The starting design is a nanobody (VHH) directed at a DUF1851 domain-containing protein from Gammaproteobacteria.

Target sequence: MKITWRELAIDISEESPDEILKEWRWLIPSGLSLRMVSALGDAFLENELGEIYWLDTGSAEISKIAASRAEFDTLRQTTNHADQWFSPMLVGDLLSSGKGLSHRECFSYKIPLTLGGSFSPENFKPTSVAVHFNTLGQIQKQVRDLPIGTKISSVKLGV

Starting design: QVQLVESGGGLVQPGGSLRLSCAASGFLFRKRAMTWVRQAPGKGPEWIATIGVSVTILYADSTKGRFTISRDNAKNTLYLQMTSLKPEDTALYYCARAVGGIQDPGKFDYRGPGTQVTVSS

Co-folded model of the target and the binder:
Amino acid sequence: MKITWRELAIDISEESPDEILKEWRWLIPSGLSLRMVSALGDAFLENELGEIYWLDTGSAEISKIAASRAEFDTLRQTTNHADQWFSPMLVGDLLSSGKGLSHRECFSYKIPLTLGGSFSPENFKPTSVAVHFNTLGQIQKQVRDLPIGTKISSVKLGV
Amino acid sequence: QVQLVESGGGLVQPGGSLRLSCAASGFLFRKRAMTWVRQAPGKGPEWIATIGVSVTILYADSTKGRFTISRDNAKNTLYLQMTSLKPEDTALYYCARAVGGIQDPGKFDYRGPGTQVTVSS
């Protein structure tokens, strides 16, 4: 299957940026506006200077990735940055497995990467963009408070 | 292009310690779970430890309590601190990029060439 930008980005024209980002304010620097959402539910944000930031919802990290929108658009056309930010092979595998996205959906994690979920097709499900961002924002905030090496499986087994 | 390069192996006496390093490039290291695997002469590969992107760390029973996996995302480097080394720890140790998560912690898509650890008096 050939993957184009129609498969790698979600139409956010009907989304309220404040509603989908509200659970991420503990991580997001002030003054950022929403520009793009990837099929894997990451956000690309812009500040007043036109600088572009990547909110990686699976890893709960934010980083500056471009000095301008023009630079971001140029870099994301390169194989290296497209692979890093949008994971076209993973998205292609998801679509080929019959996991299509409906309107206003993205692929969300069954188990967040920060809790040991795999970066592979079996660990994703179609989910509304709003639910994805709000749920992961809450989970990832709590995960950042956990000690390194916390035994997730022993907690989940609850005997 | 994904590259993983191990270092820090060598000859050490029983009871000694070594710290292995794995330098990663060609992918976003901080976004990927990473794993250590060893292969002793004449044996199949043995999963040692996996470190997730945040809090998840898993160890094989054979090395639990003696080996510590860690990562430095700023340096794109994975580590294995080994203590209380035994002759049966003699093996080629290699790092790998994990794809199986907590459900299949030894599954990987790329590995390095490895670094030899020899525990002998």

All structures and effects on binding described here are computational predictions, not measurements. Residues are numbered sequentially along each chain, without an antibody numbering scheme.

In the binder's CDR1, L28 rests on target W54 and Q84, R30 forms a salt bridge with target E61, and K31 lies against target W54 and D56. In CDR2, V53 and S54 cover target L113 and T114, while T56 hydrogen bonds to the target backbone at L115 and G116. Binder V55 and I57 meet the nonpolar target residues V143, L146 and I148. Backbone hydrogen bonds join binder V55 to target G149, and I102 of CDR3 to target G116.

## Mutant 1: positions 101 and 102

Introducing G to S at position 101 and I to R at position 102 gives a decline in predicted binding. Originally, binder G101 skims target G116, G117 and S118, and I102 lies on target G116. The mutant cannot be placed reliably, so the cause is uncertain, but this loop may leave little room for added bulk or charge.

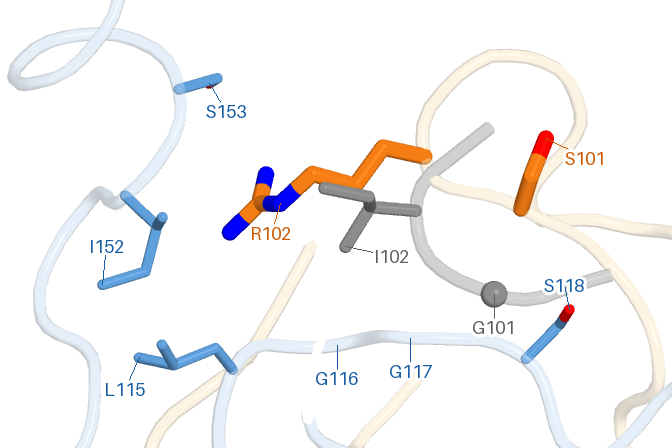
G to S at position 101 and I to R at position 102 are laid onto the earlier pose near target G116 to S118, with old side chains gray, new ones orange and target residues blue. Each close-up shows one of several predicted models, with close polar atoms joined by dashes; a bond that most other predictions lack is treated as absent in the text.

## Mutant 2: positions 30 and 32

After R to A at position 30 and R to K at position 32, the binder is predicted to bind more loosely. No dependable pose emerges. Alanine cannot replace the salt bridge from binder R30 to target E61, which seems a greater loss than altering R32, a residue that only grazes target F119, although the mutations are not separated.

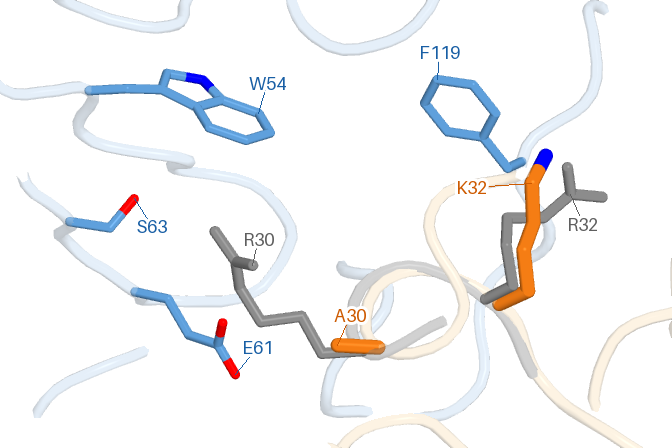
R to A at position 30 and R to K at position 32 are shown with target W54, E61 and F119.

## Mutant 3: positions 28 and 102

In this binder, L to P at position 28 with I to V at position 102 boosts predicted binding. Position 28 keeps target Q84 and exchanges target W54 for F119, while binder R30 gains target W54, D56 and S59. Proline restricts the backbone and may settle CDR1 favorably, though neither mutation is tested alone. The gain comes despite losses: binder K31 leaves target W54, and T56 and position 102 give up their hydrogen bonds to the target backbone. This mutant becomes the running best.

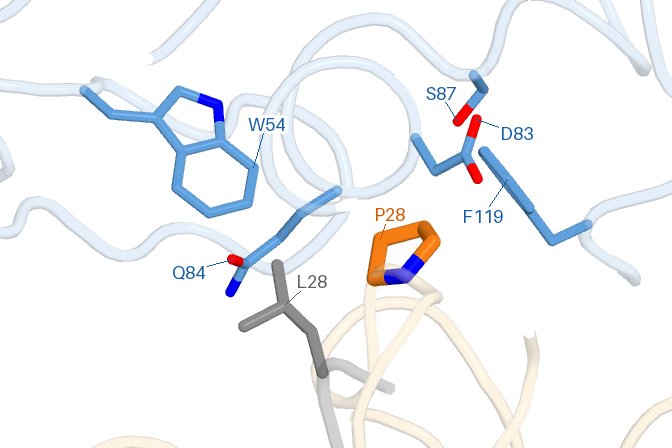
L to P at position 28 is shown with target W54, Q84 and F119.

## Mutant 4: positions 53 and 99

Introducing V to Q at position 53 and V to Y at position 99 gives a steep decline in predicted binding. Binder V53 normally nestles against target S59 and L113, whereas V99 hardly reaches target S118. A longer, polar glutamine may fit poorly, but the pose is uncertain and the tyrosine could also contribute.

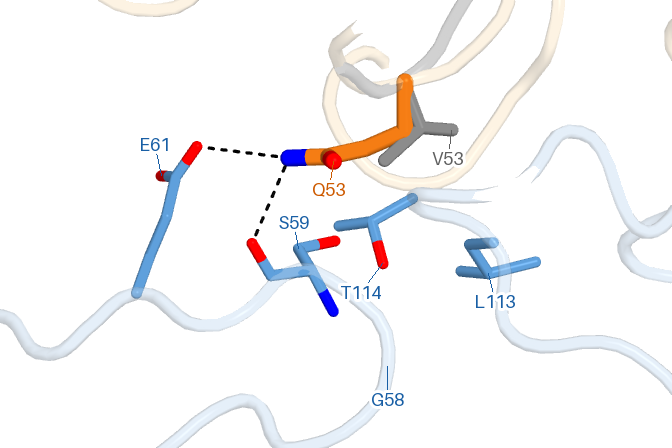
V to Q at position 53 is shown with target S59, L113 and T114.

## Mutant 5: position 56

After T to E at position 56, the binder is expected to bind more tightly. T56 has no consistent partner in the running best, whereas E56 lies against target I152 and hydrogen bonds to its backbone. The longer side chain probably spans a gap that threonine cannot. The mutation is carried forward.

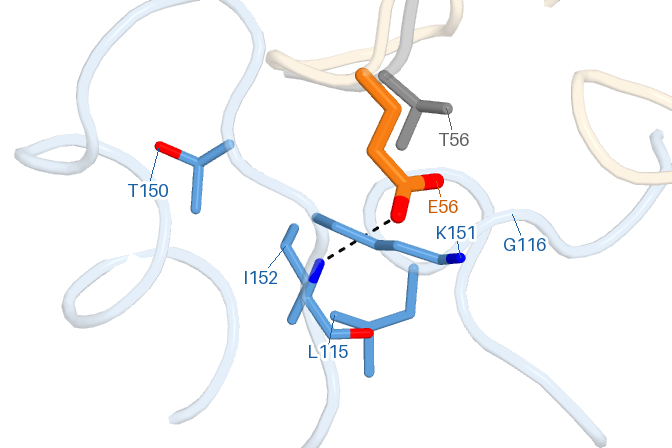
T to E at position 56 is shown with target T150, K151 and I152.

## Mutant 6: position 56

In this binder, E to Q at position 56 leaves predicted binding about the same. Glutamine exchanges the contacts with target I152 for a hydrogen bond to the backbone of target T114. Reach and polarity may therefore matter more here than negative charge. The running best keeps E56.

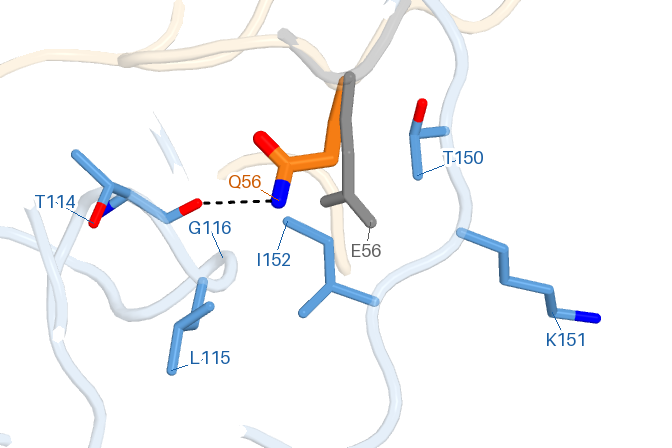
E to Q at position 56 is shown with target T114 and I152.

## Mutant 7: positions 53 and 54

Introducing V to Y at position 53 and S to R at position 54 produces a large drop in computed binding. The small original residues fit closely, V53 against target S59, L113 and T114, and S54 against target T114. Their bulky replacements plausibly crowd this surface, though there is no trustworthy pose to confirm it.

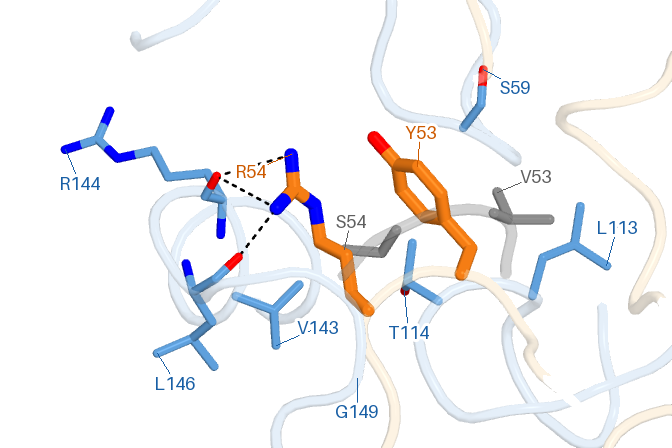
V to Y at position 53 and S to R at position 54 are shown with target S59, L113 and T114.

## Mutant 8: positions 30 and 55

After R to K at position 30 and V to I at position 55, the binder is predicted to bind far more loosely. Its placement becomes uncertain. In the running best, R30 lies across target W54, D56 and S59, pairs with target E61 and hydrogen bonds to target S63, while V55 sits within the target loop from L146 to I152. Lysine lacks arginine's flat, branched hydrogen-bonding group, and isoleucine adds bulk, so either conservative change could be responsible.

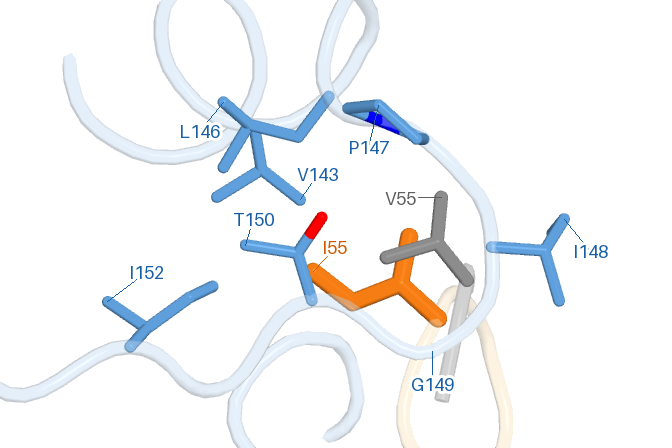
V to I at position 55 is shown with target L146, I148, G149 and I152.

## Mutant 9: positions 54 and 102

In this binder, S to G at position 54 with V to I at position 102 improves modelled binding. The contacts do not explain why. S54 rests on target T114, whereas G54 only brushes target L113 and T114, and position 102 stays marginal to target G116. Glycine may let CDR2 bend more comfortably, but its effect is not isolated. Both mutations enter the running best.

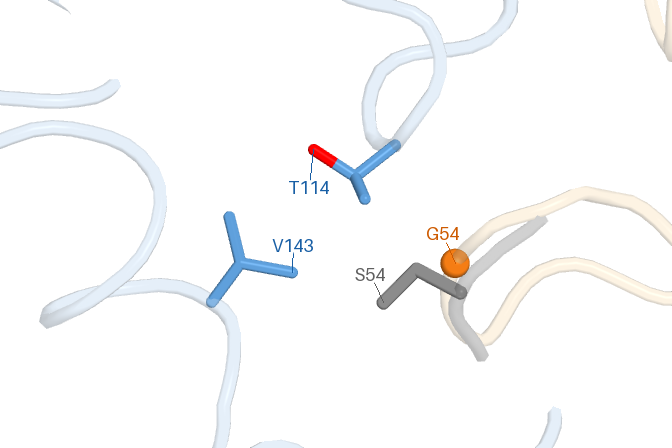
S to G at position 54 is shown with target T114 and V143.

## Mutant 10: positions 28 and 30

Introducing P to S at position 28 and R to Y at position 30 brings a sharp decline in predicted binding, with no reliable pose. In the running best, P28 meets target Q84 and F119, and R30 forms salt bridges with target D56 and E61. Tyrosine has no positive charge for these acids, and serine may loosen the loop.

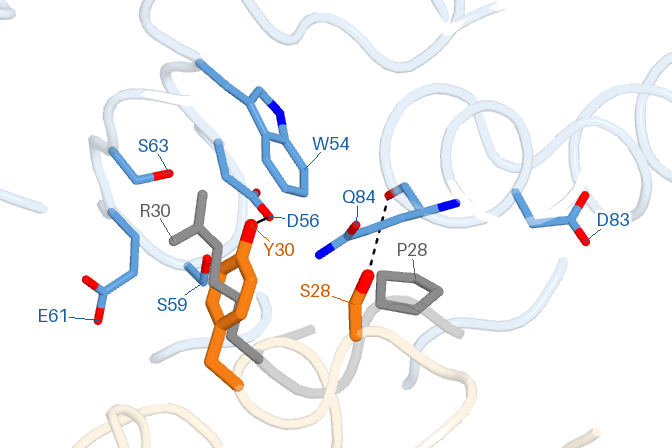
P to S at position 28 and R to Y at position 30 are shown with target W54, D56, E61 and Q84.

## Mutant 11: position 53

After V to Y at position 53, the binder is expected to bind much more weakly. Valine's fit against target S59, L113 and T114 gives way to an unresolved pose. This mutation is damaging by itself, probably because the site cannot accommodate an aromatic ring, and it could account for the result of mutant 7.

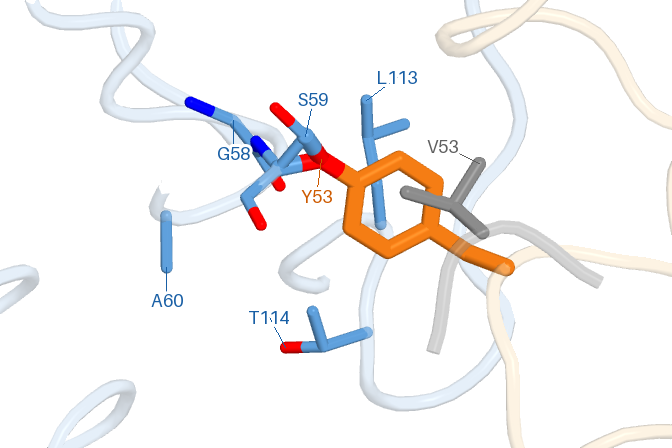
V to Y at position 53 is shown with target G58, S59, L113 and T114.

## Mutant 12: positions 28 and 56

In this binder, P to T at position 28 with E to V at position 56 greatly reduces predicted binding. T28 loses target F119, instead touching target W54 and hydrogen bonding to the target backbone at Q84. Position 56, which lies against target K151 in the running best, shifts to target I152, and binder V55 loses that same residue. Binder N73 also loses its packing against target E61. A restored backbone hydrogen bond from binder I102 to target G116 evidently does not compensate.

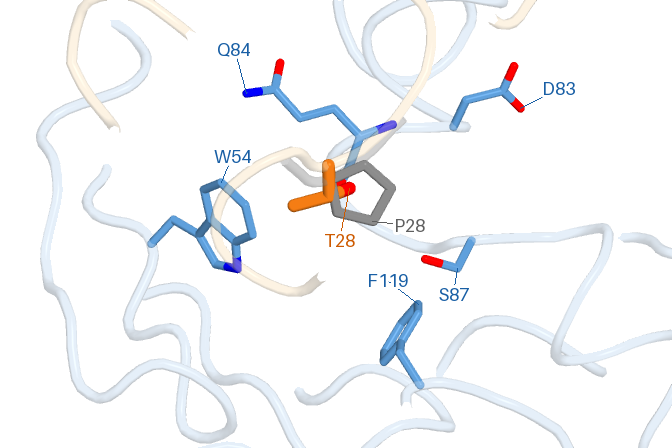
P to T at position 28 is shown with target W54, Q84 and F119.

## Mutant 13: positions 56 and 103

Introducing E to V at position 56 and Q to Y at position 103 gives a decline in computed binding. Position 56 again exchanges target K151 for I152, apparently at the expense of binder V55, and loses a charge that may complement the lysine. Binder Y103 rests on target G116 and hydrogen bonds to the target backbone at L115, both of which glutamine scarcely reaches.

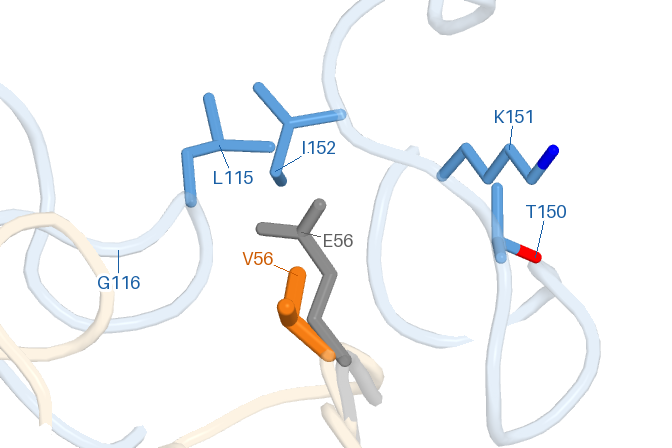
E to V at position 56 is shown with target K151 and I152.

## Mutant 14: positions 53 and 102

After V to F at position 53 and I to H at position 102, the binder is predicted to bind far more loosely and has no well-defined pose. Binder I102 only grazes target G116, whereas V53 fits against target S59, L113 and T114. Phenylalanine probably crowds this site, as inferred for tyrosine, although histidine may add to the loss.

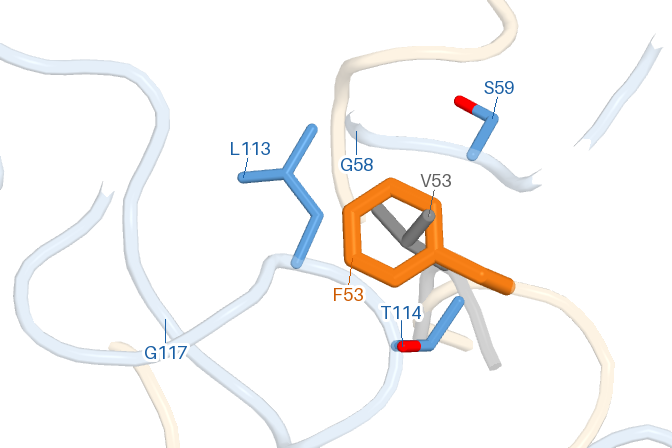
V to F at position 53 is shown with target S59, L113 and T114.

## Mutant 15: position 103

In this binder, Q to Y at position 103 does not appreciably alter predicted binding. Tyrosine again replaces a glancing contact with packing on target G116 and a hydrogen bond to the target backbone at L115, without net benefit. The running best keeps Q103. This result points to V56 as the liability in mutant 13, and suggests that T28 adds to the larger loss in mutant 12.

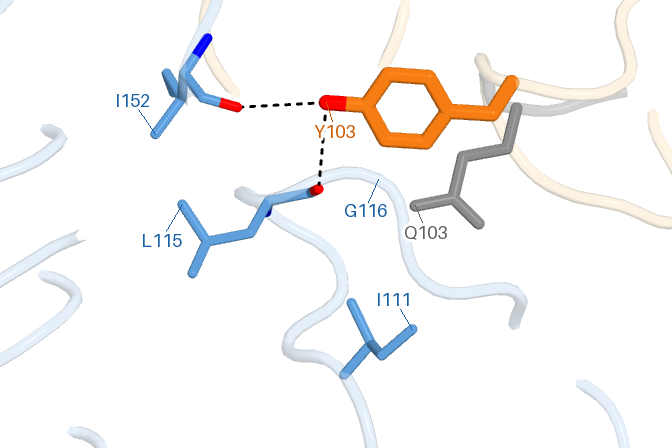
Q to Y at position 103 is shown with target L115 and G116.

## Mutant 16: positions 32 and 53

Introducing R to Y at position 32 and V to I at position 53 gives a decline in predicted binding. Position 32 still meets target F119, position 53 still meets target S59, L113 and T114, and the backbone of binder F27 gains a hydrogen bond to target Q84. These contacts do not explain the loss, and neither mutation can be singled out.

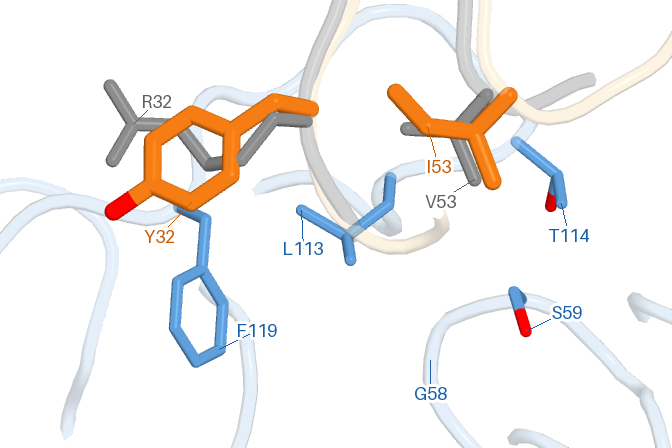
R to Y at position 32 and V to I at position 53 are shown with target S59, L113, T114 and F119.

## The final design and the target's preferences

Mutant 9 is the best of the series, with predicted binding far better than that of the starting design. It carries L to P at position 28, S to G at position 54 and T to E at position 56, with position 102 back at isoleucine.

Final design: QVQLVESGGGLVQPGGSLRLSCAASGFPFRKRAMTWVRQAPGKGPEWIATIGVGVEILYADSTKGRFTISRDNAKNTLYLQMTSLKPEDTALYYCARAVGGIQDPGKFDYRGPGTQVTVSS

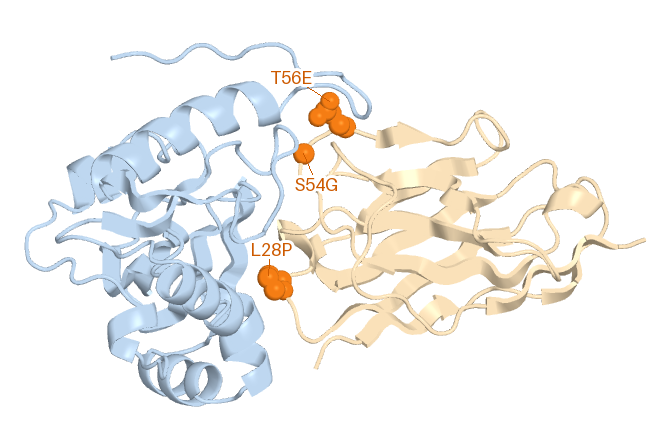
The final complex is shown with the target pale blue, the binder pale orange and side chains that differ from the start as orange spheres.

The final interface is confidently modelled and rests mainly on CDR1 and CDR2. In CDR1, the predictions favor basic side chains facing the target's acidic patch: R30 pairs with target D56 and E61, and K31 with target D42 and D56. Proline is favored at position 28, against target Q84 and F119. Binder R32 also meets target F119, and framework N73 hydrogen bonds to target E61.

In CDR2, the predictions favor compact, nonpolar valines, at position 53 against target S59, L113 and T114, and at position 55 in the target loop around G149. Glycine at position 54 is favored in combination with I102, and position 56 prefers a long polar side chain, either glutamate or glutamine.

The predictions argue most clearly against aromatic bulk at position 53. They also disfavor replacing binder R30 or placing valine at position 56, although that evidence comes from paired mutations. Added contacts alone, as with binder Y103, do not ensure stronger predicted binding.